# Side-chain replacements in a minibinder against a glutaredoxin domain

The surface covered by the binder lay around the CPYC motif, the characteristic redox site of glutaredoxins, in a glutaredoxin domain-containing protein. It combined two tyrosines and a proline with a lysine and several polar groups on nearby loops and helices.

Target sequence: MSAAKEKAQKFIDENPVAVFSKSYCPYCKASKALLTEVNANFNVMELDQIDDGSDIQAALAEITGQSTVPNIFIGGKHIGGNSDLQSKKNALPQLLRNAGAL

Starting binder, 94 residues: DILRALRNREAAARFIRRISDRFTDRLERIRDRADERKRILIEVFLEYFRHVRRMLRRGRFDYNDLEDFIEDAREFIAVIGDPELARIFRRALR

Backbone model:
């Protein structure tokens, strides 16, 4: 397992809500805003602000099949991107409670 | 590594060129007649596109960034719901 893949998996495993993001992306911002609106405790890795961000993004594609940000995990389970998160808005409180993120 | 970086930048440049002034012009026309909410969405996307162009000029826009932008544009176009905007975008992806 590559160092980038290990780092991505560790972030997913250690955080009840893990958001892989780019700081300038409005859809990443929209995902964070929704999580804030529902009072989630979430952790963000801003891939545009770290040297290995491109490697992390490639590793996420290997892990999930999704090559794009935002790339969101709740309770270690892959949620998807912003549209996936928004579509689950009504179920989010339950998903977050189950993950220990509320 | 050097060859991969050049190909990724060339792919991004081709896509940005294929999105042409027509995409931007169409968005501005929709914005001029849109309600406040739609106008804000368009302005946010236009600012994002300007940022993408800056990253490309500075050599900081790779294939991952292009895939991100394409996905974001698809979502944006679906929300706007304009058939001509969708046609312009699809032609750029060929």
């Amino acid at each position: 397992m590559s160092a980038a893949k290990e780092k991505a998996q560790k972030f997913i495993d250690e955080n009840p809500v893990a958001v892989f993001s780019k700081s300038y992306c409005p859809y990443c911002k929209a995902s964070k805003a929704l999580l804030t609106e529902v009072n989630a405790n979430f952790n963000v890795m801003e891939l545009d602000q770290i040297d290995d961000g491109s490697d992390i993004q490639a590793a996420l594609a290997e892990i999930t099949g999704q090559s794009t940000v935002p790339n969101i995990f709740i309770g270690g389970k892959h949620i998807g991107g912003n549209s996936d998160l928004q579509s689950k808005k009504n179920a989010l409180p339950q998903l977050l409670r189950n993950a220990g993120a509320l | 590594d050097i060859l991969r970086a050049l190909r990724n930048r060339e792919a991004a440049a081709r896509f940005i060129r294929r999105i042409s002034d027509r995409f931007t012009d169409r968005l501005e026309r929709i914005r001029d007649r849109a309600d406040e909410r739609k106008r804000i969405l368009i302005e946010v996307f236009l600012e994002y596109f300007r940022h993408v162009r800056r990253m490309l000029r500075r050599g900081r826009f790779d294939y991952n960034d292009l895939e991100d932008f394409i996905e974001d544009a698809r979502e944006f176009i679906a929300v706007i719901g304009d058939p001509e905007l969708a046609r312009i975008f699809r032609r750029a992806l060929r």

All structures were predicted and all binding outcomes were inferred from them; nothing was measured.

In the starting model, binder helix 2 lay against target Y24 and P26. Helix 3 and the preceding loop met target K22, Y24, Y27, S54, Q57, S67, V69 and N82, largely through polar contacts. Each candidate carried a replacement in the binder and was compared with the reference, the best design up to that point.

## 1. N64→L

Binder N64, in helix 3, hydrogen-bonded to the side chain and backbone of target S54 and rested against Q57. The N64→L form was predicted to grip the target about as tightly as the starting design, which remained the reference. Leucine gave up the hydrogen bonds but packed against both residues, and this nonpolar contact may have offset the loss.

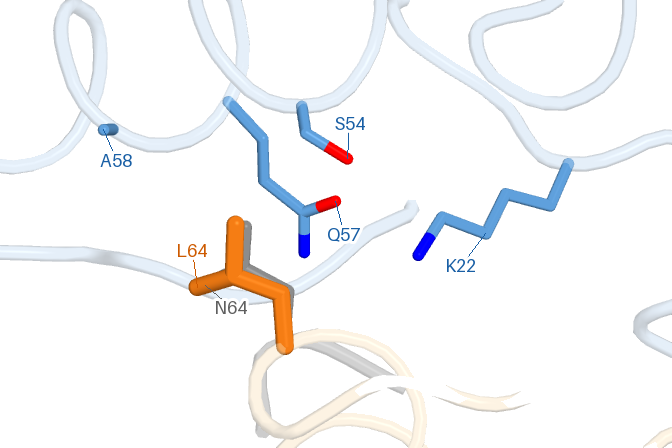
N64→L near target K22, S54, Q57 and A58, with the old side chain in gray, the new one in orange and target residues in blue. Each close-up shows one of several predicted models, with close polar atoms joined by dashes; the text counts only contacts that most of the models share.

## 2. F45→Y

Binder F45, in helix 2, only grazed target Y27. Following F45→Y, the binder was expected to bind far less tightly, and the candidate was dropped. The complex could not be modelled with confidence, so no new contacts could be assigned. The added hydroxyl may have been hard to accommodate in nonpolar surroundings, but this remained conjecture.

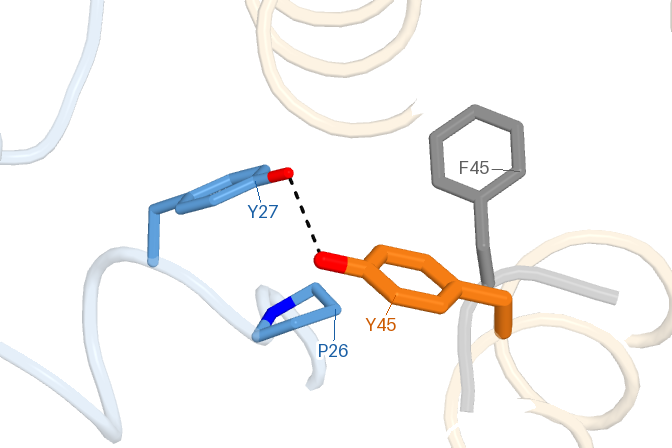
F45→Y beside target P26 and Y27.

## 3. D72→A

Binder D72, in helix 3, lay against target Y27 and hydrogen-bonded to it through its own backbone. D72→A was judged likely to benefit binding and became the reference. Alanine kept the packing without the hydrogen bond, and binder D68 gained contact with target V69. A small, helix-favoring methyl group probably suited the aromatic ring better than a carboxylate, which is costly to shield from water.

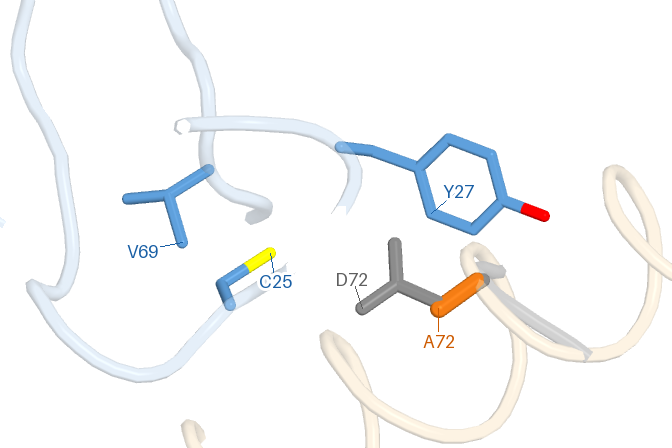
D72→A with target C25, Y27 and V69.

## 4. H51→K

Binder H51, in helix 2, packed against target Y24. With H51→K engineered into the reference, the target was predicted to find the binder an essentially unchanged partner, and histidine was retained. Lysine also lay against Y24, its methylene groups presumably standing in for the imidazole ring.

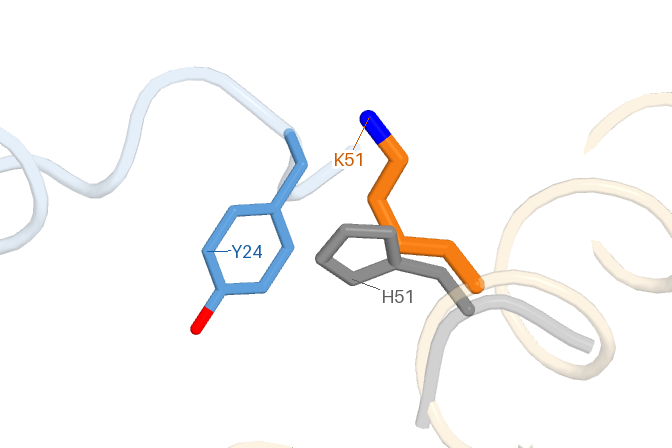
H51→K next to target Y24.

## 5. V79→D

Binder V79, in helix 3, had no persistent contact with the target. When V79→D was introduced, predicted affinity rose, and the replacement joined D72→A in the reference. Aspartate formed a hydrogen bond to target Y27, an interaction unavailable to the valine side chain. Binder F76 also came to pack on Y27, and E75 gained a hydrogen bond to the backbone of target S83. The new polar anchor may have seated this stretch of helix more closely.

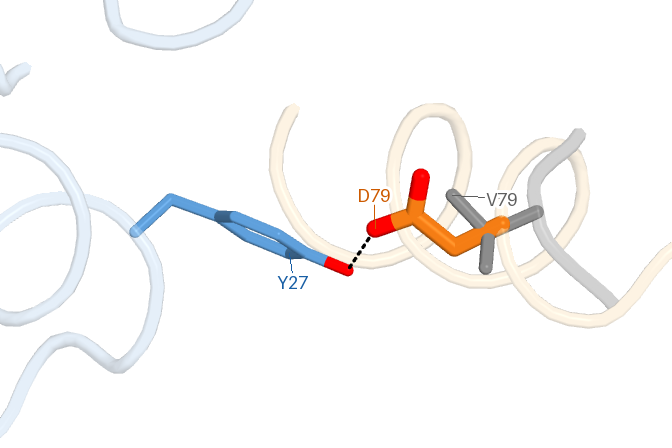
V79→D and target Y27.

## 6. H51→Q

Glutamine took the place of the binder histidine that rested on target Y24. In the model, the H51→Q form gripped the target about as tightly as the reference, and it was not adopted. Glutamine preserved the packing, suggesting that the contact required neither a ring nor a charge.

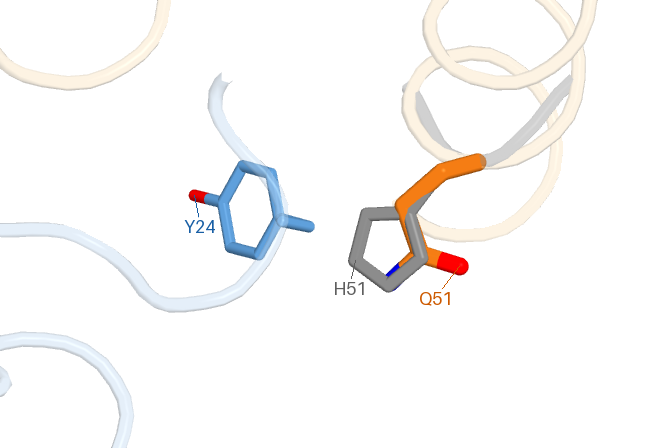
H51→Q beside target Y24.

## 7. F76→Y

Binder F76, in helix 3, packed on target Y27 and made a hydrogen bond to it from the binder backbone. Following F76→Y, predicted binding was far weaker, so phenylalanine stayed. Tyrosine made the same contacts, which therefore did not explain the drop. An unfavorable environment for its hydroxyl was one possibility.

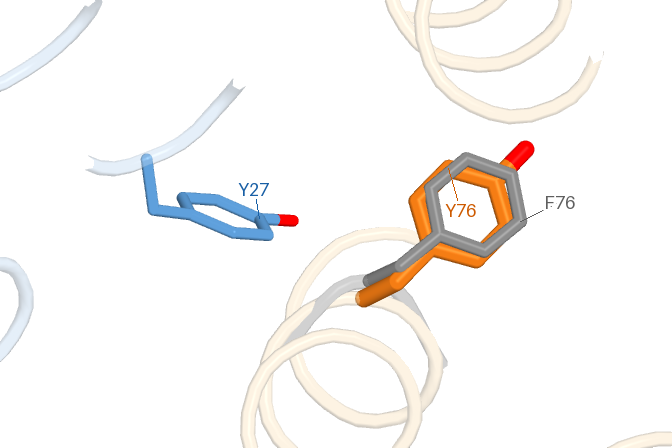
F76→Y with target Y27.

## 8. H51→K

Lysine was again substituted for binder H51, which contacted target Y24, this time in the design carrying both D72→A and V79→D. H51→K was likely neutral for binding relative to this reference and was set aside. The lysine packed on Y24 as before, and the change at position 79 appeared not to have altered this site's tolerance.

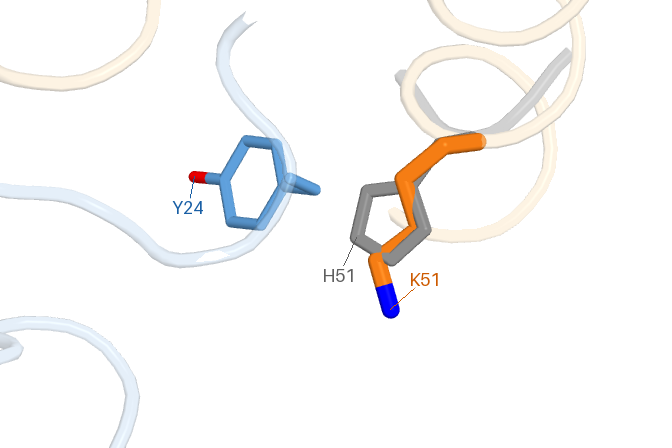
H51→K against target Y24.

## 9. H51→R

This candidate exchanged binder H51, the neighbor of target Y24, for arginine. With H51→R built in, the target was expected to find the binder neither a tighter nor a looser partner, and the reference stood. Arginine packed on Y24 but gained no salt bridge, so its charge apparently added little.

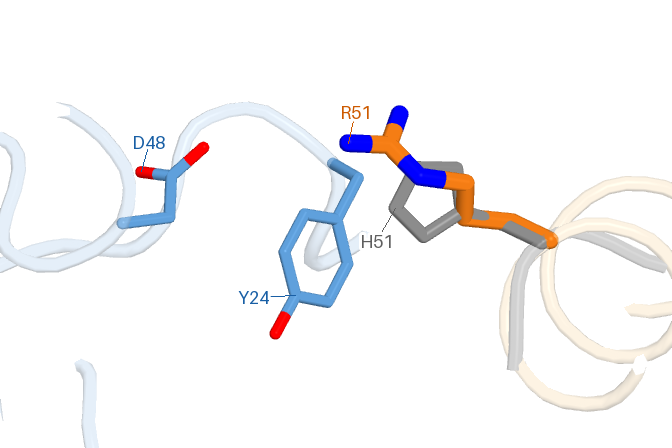
H51→R with target Y24 and D48.

## 10. E75→D

Binder E75, in helix 3, packed against target Y27, N82 and S83 and hydrogen-bonded to N82 and the S83 backbone. When E75→D was introduced, computed affinity fell, and the candidate was rejected. Aspartate kept only the Y27 contact, and a new hydrogen bond from binder E71 to target T68 did not make up the difference. With the same charge but one methylene fewer, aspartate was probably too short to reach N82 and S83.

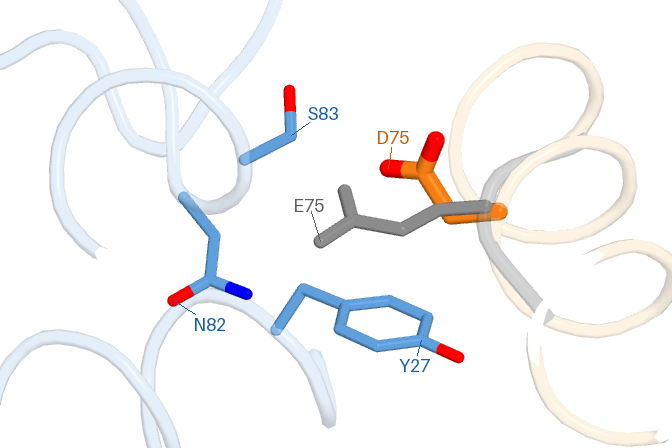
E75→D near target Y27, N82 and S83.

## 11. H51→S

Serine, a much smaller residue, replaced binder H51 where it lay against target Y24. The H51→S form was predicted to hold the target about as tightly as the reference and was not carried forward. Serine made no lasting target contact, which implied that packing from position 51 contributed little in the first place.

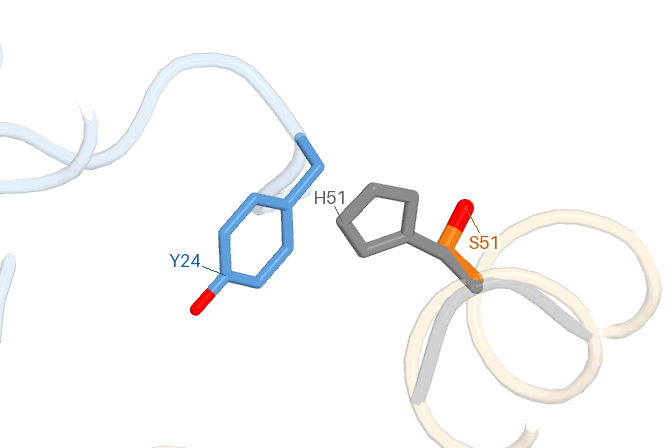
H51→S near target Y24.

## 12. F76→W

Tryptophan was placed at binder position 76, where phenylalanine had packing and a backbone hydrogen bond with target Y27. Following F76→W, the binder was expected to bind about as tightly as the reference, which was retained. Both contacts persisted. Since the larger ring was tolerated, bulk alone was unlikely to explain the result with tyrosine, and the position of its hydroxyl remained a plausible cause.

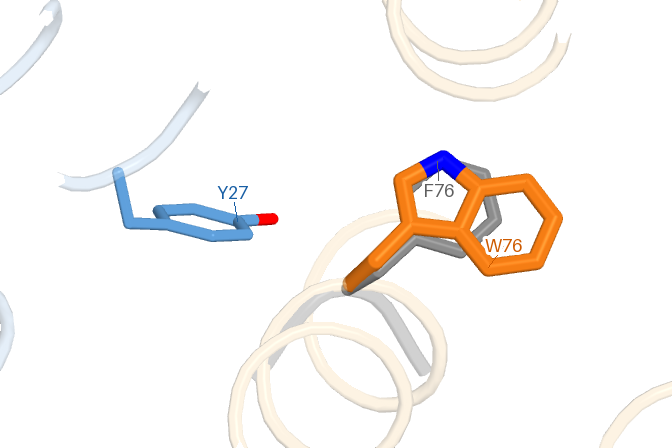
F76→W beside target Y27.

## 13. V44→Y

Binder V44, in helix 2, packed on target P26. V44→Y was predicted to be beneficial for binding and was added to D72→A and V79→D to form the new reference. Tyrosine kept the P26 contact and extended to target K29. In addition, binder E47 formed a salt bridge with K29, and binder L41 packed on target Y27. Aromatic rings pack well against proline and the aliphatic part of lysine, and the broader contact probably helped helix 2 engage this edge of the site.

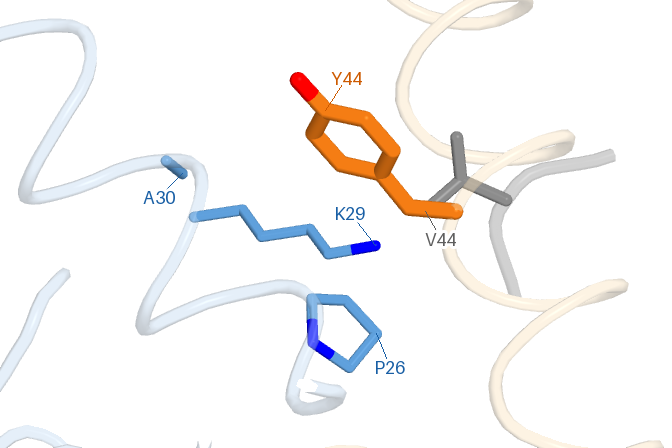
V44→Y with target P26, K29 and A30.

## 14. H51→K

Binder H51 still rested on target Y24 in the reference containing Y44, and lysine was tested in this setting. With H51→K engineered in, the modelled binder was much the same partner for the target, and histidine was kept. Lysine again packed on Y24, suggesting that the new contacts along helix 2 had left this position permissive.

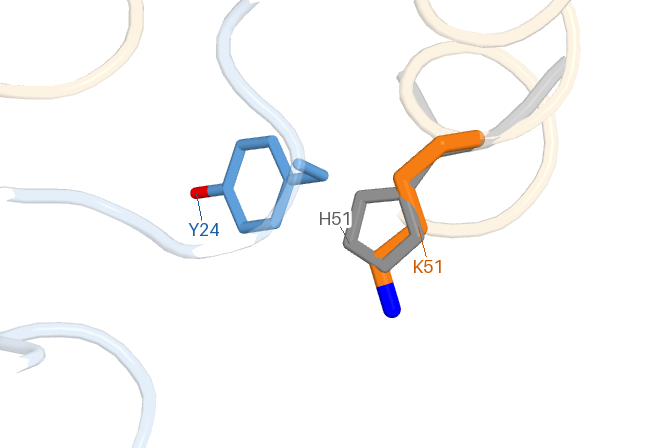
H51→K alongside target Y24.

## 15. E75→R

In this reference, binder E75 packed on target Y27 and hydrogen-bonded to N82 and the S83 backbone. When E75→R was introduced, predicted affinity held, and the reference was unchanged. Arginine lost the N82 bond but packed on Y27, bonded to it through the binder backbone and hydrogen-bonded to S83. Taken with the aspartate result, this suggested that reach and hydrogen bonding mattered more here than the sign of the charge.

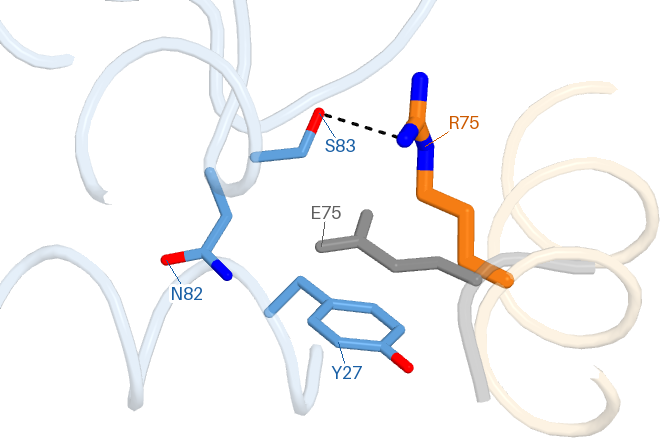
E75→R with target Y27, N82 and S83.

## 16. D1→S

Binder D1, at the amino terminus, had no stable contact with the target. The D1→S form was computed to grip the target about as firmly as the reference and was not adopted. Serine likewise made no contact, consistent with a position outside the interface.

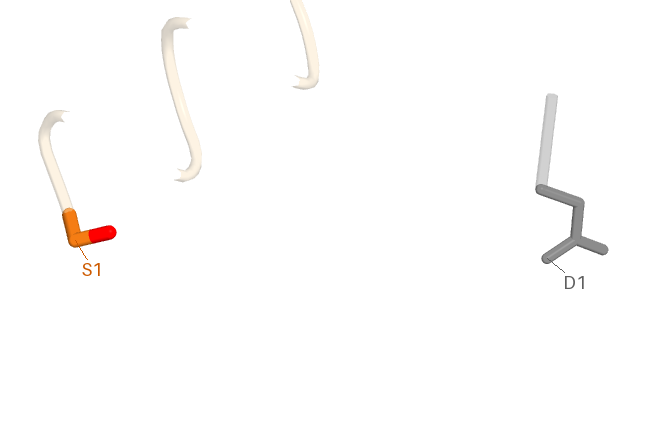
D1→S, with the old binder laid onto the new pose and no target residue close enough to be drawn.

## 17. Y63→R

Binder Y63, in helix 3, made no sustained target contact, although its sequence neighbors did. Following Y63→R, predicted binding was about as tight as before, and tyrosine was retained. Arginine did not engage the target either, probably because this position pointed away from it.

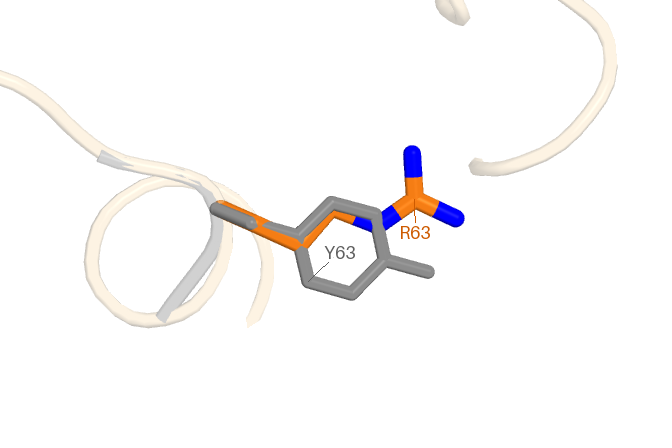
Y63→R, with no target residue near enough to be shown.

## 18. D62→Y

Binder D62, in the loop before helix 3, hydrogen-bonded to target S54. D62→Y was judged likely to be neutral for binding and was not kept. Tyrosine formed no steady target contact, while binder N64 lost its bond to the S54 backbone and gained one to target K22. The bonds to S54 thus appeared dispensable or replaceable.

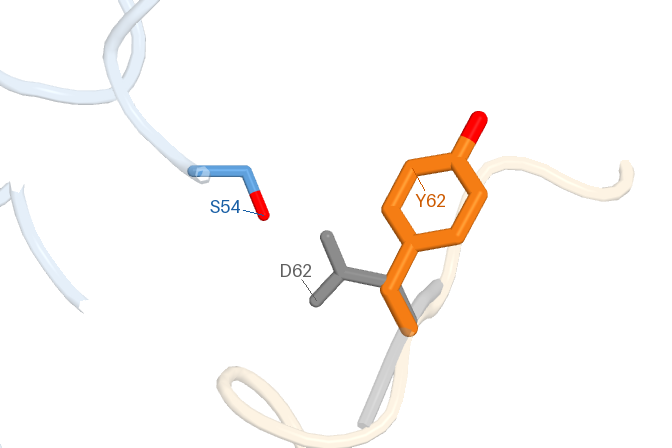
D62→Y near target S54.

## Final design and the preferences of the target

The best design carried V44→Y/D72→A/V79→D. It was predicted to bind far more tightly than the starting design, and its interface was modelled with confidence.

Final binder: DILRALRNREAAARFIRRISDRFTDRLERIRDRADERKRILIEYFLEYFRHVRRMLRRGRFDYNDLEDFIEAAREFIADIGDPELARIFRRALR

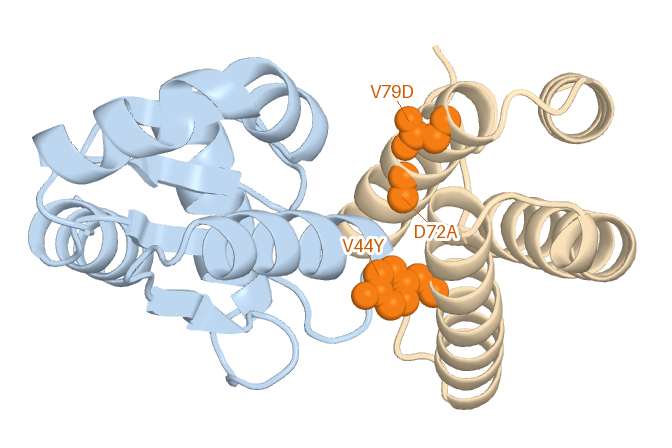
The whole final complex, with the target in pale blue, the binder in pale orange and side chains that differ from the start as orange spheres.

The predictions favored building the interface around target P26, Y27 and K29. On binder helix 2, this meant a large aromatic side chain at position 44 spanning P26 and K29, accompanied by the E47 salt bridge to K29. Binder L41 packed on Y27, F45 on P26 and Y27, and Y48 on target Y24, C25 and P26. On helix 3, the preferred residues were a small nonpolar one at 72, a long hydrogen-bonding one at 75 able to reach target N82 or S83, phenylalanine or tryptophan at 76, and an aspartate at 79 to bond with Y27.

Binder D65 and D68 formed salt bridges with target K22 in both the starting and final models, and E67 bonded to target S67. These residues were never replaced, so their importance was untested, as was that of L41, E47 and Y48. Binder positions 1, 51, 62, 63 and 64 tolerated every replacement tried without a predicted gain.

The predictions argued against shortening binder E75 to aspartate and, most strongly, against tyrosine in place of F45 or F76, even though that same residue was favored at position 44.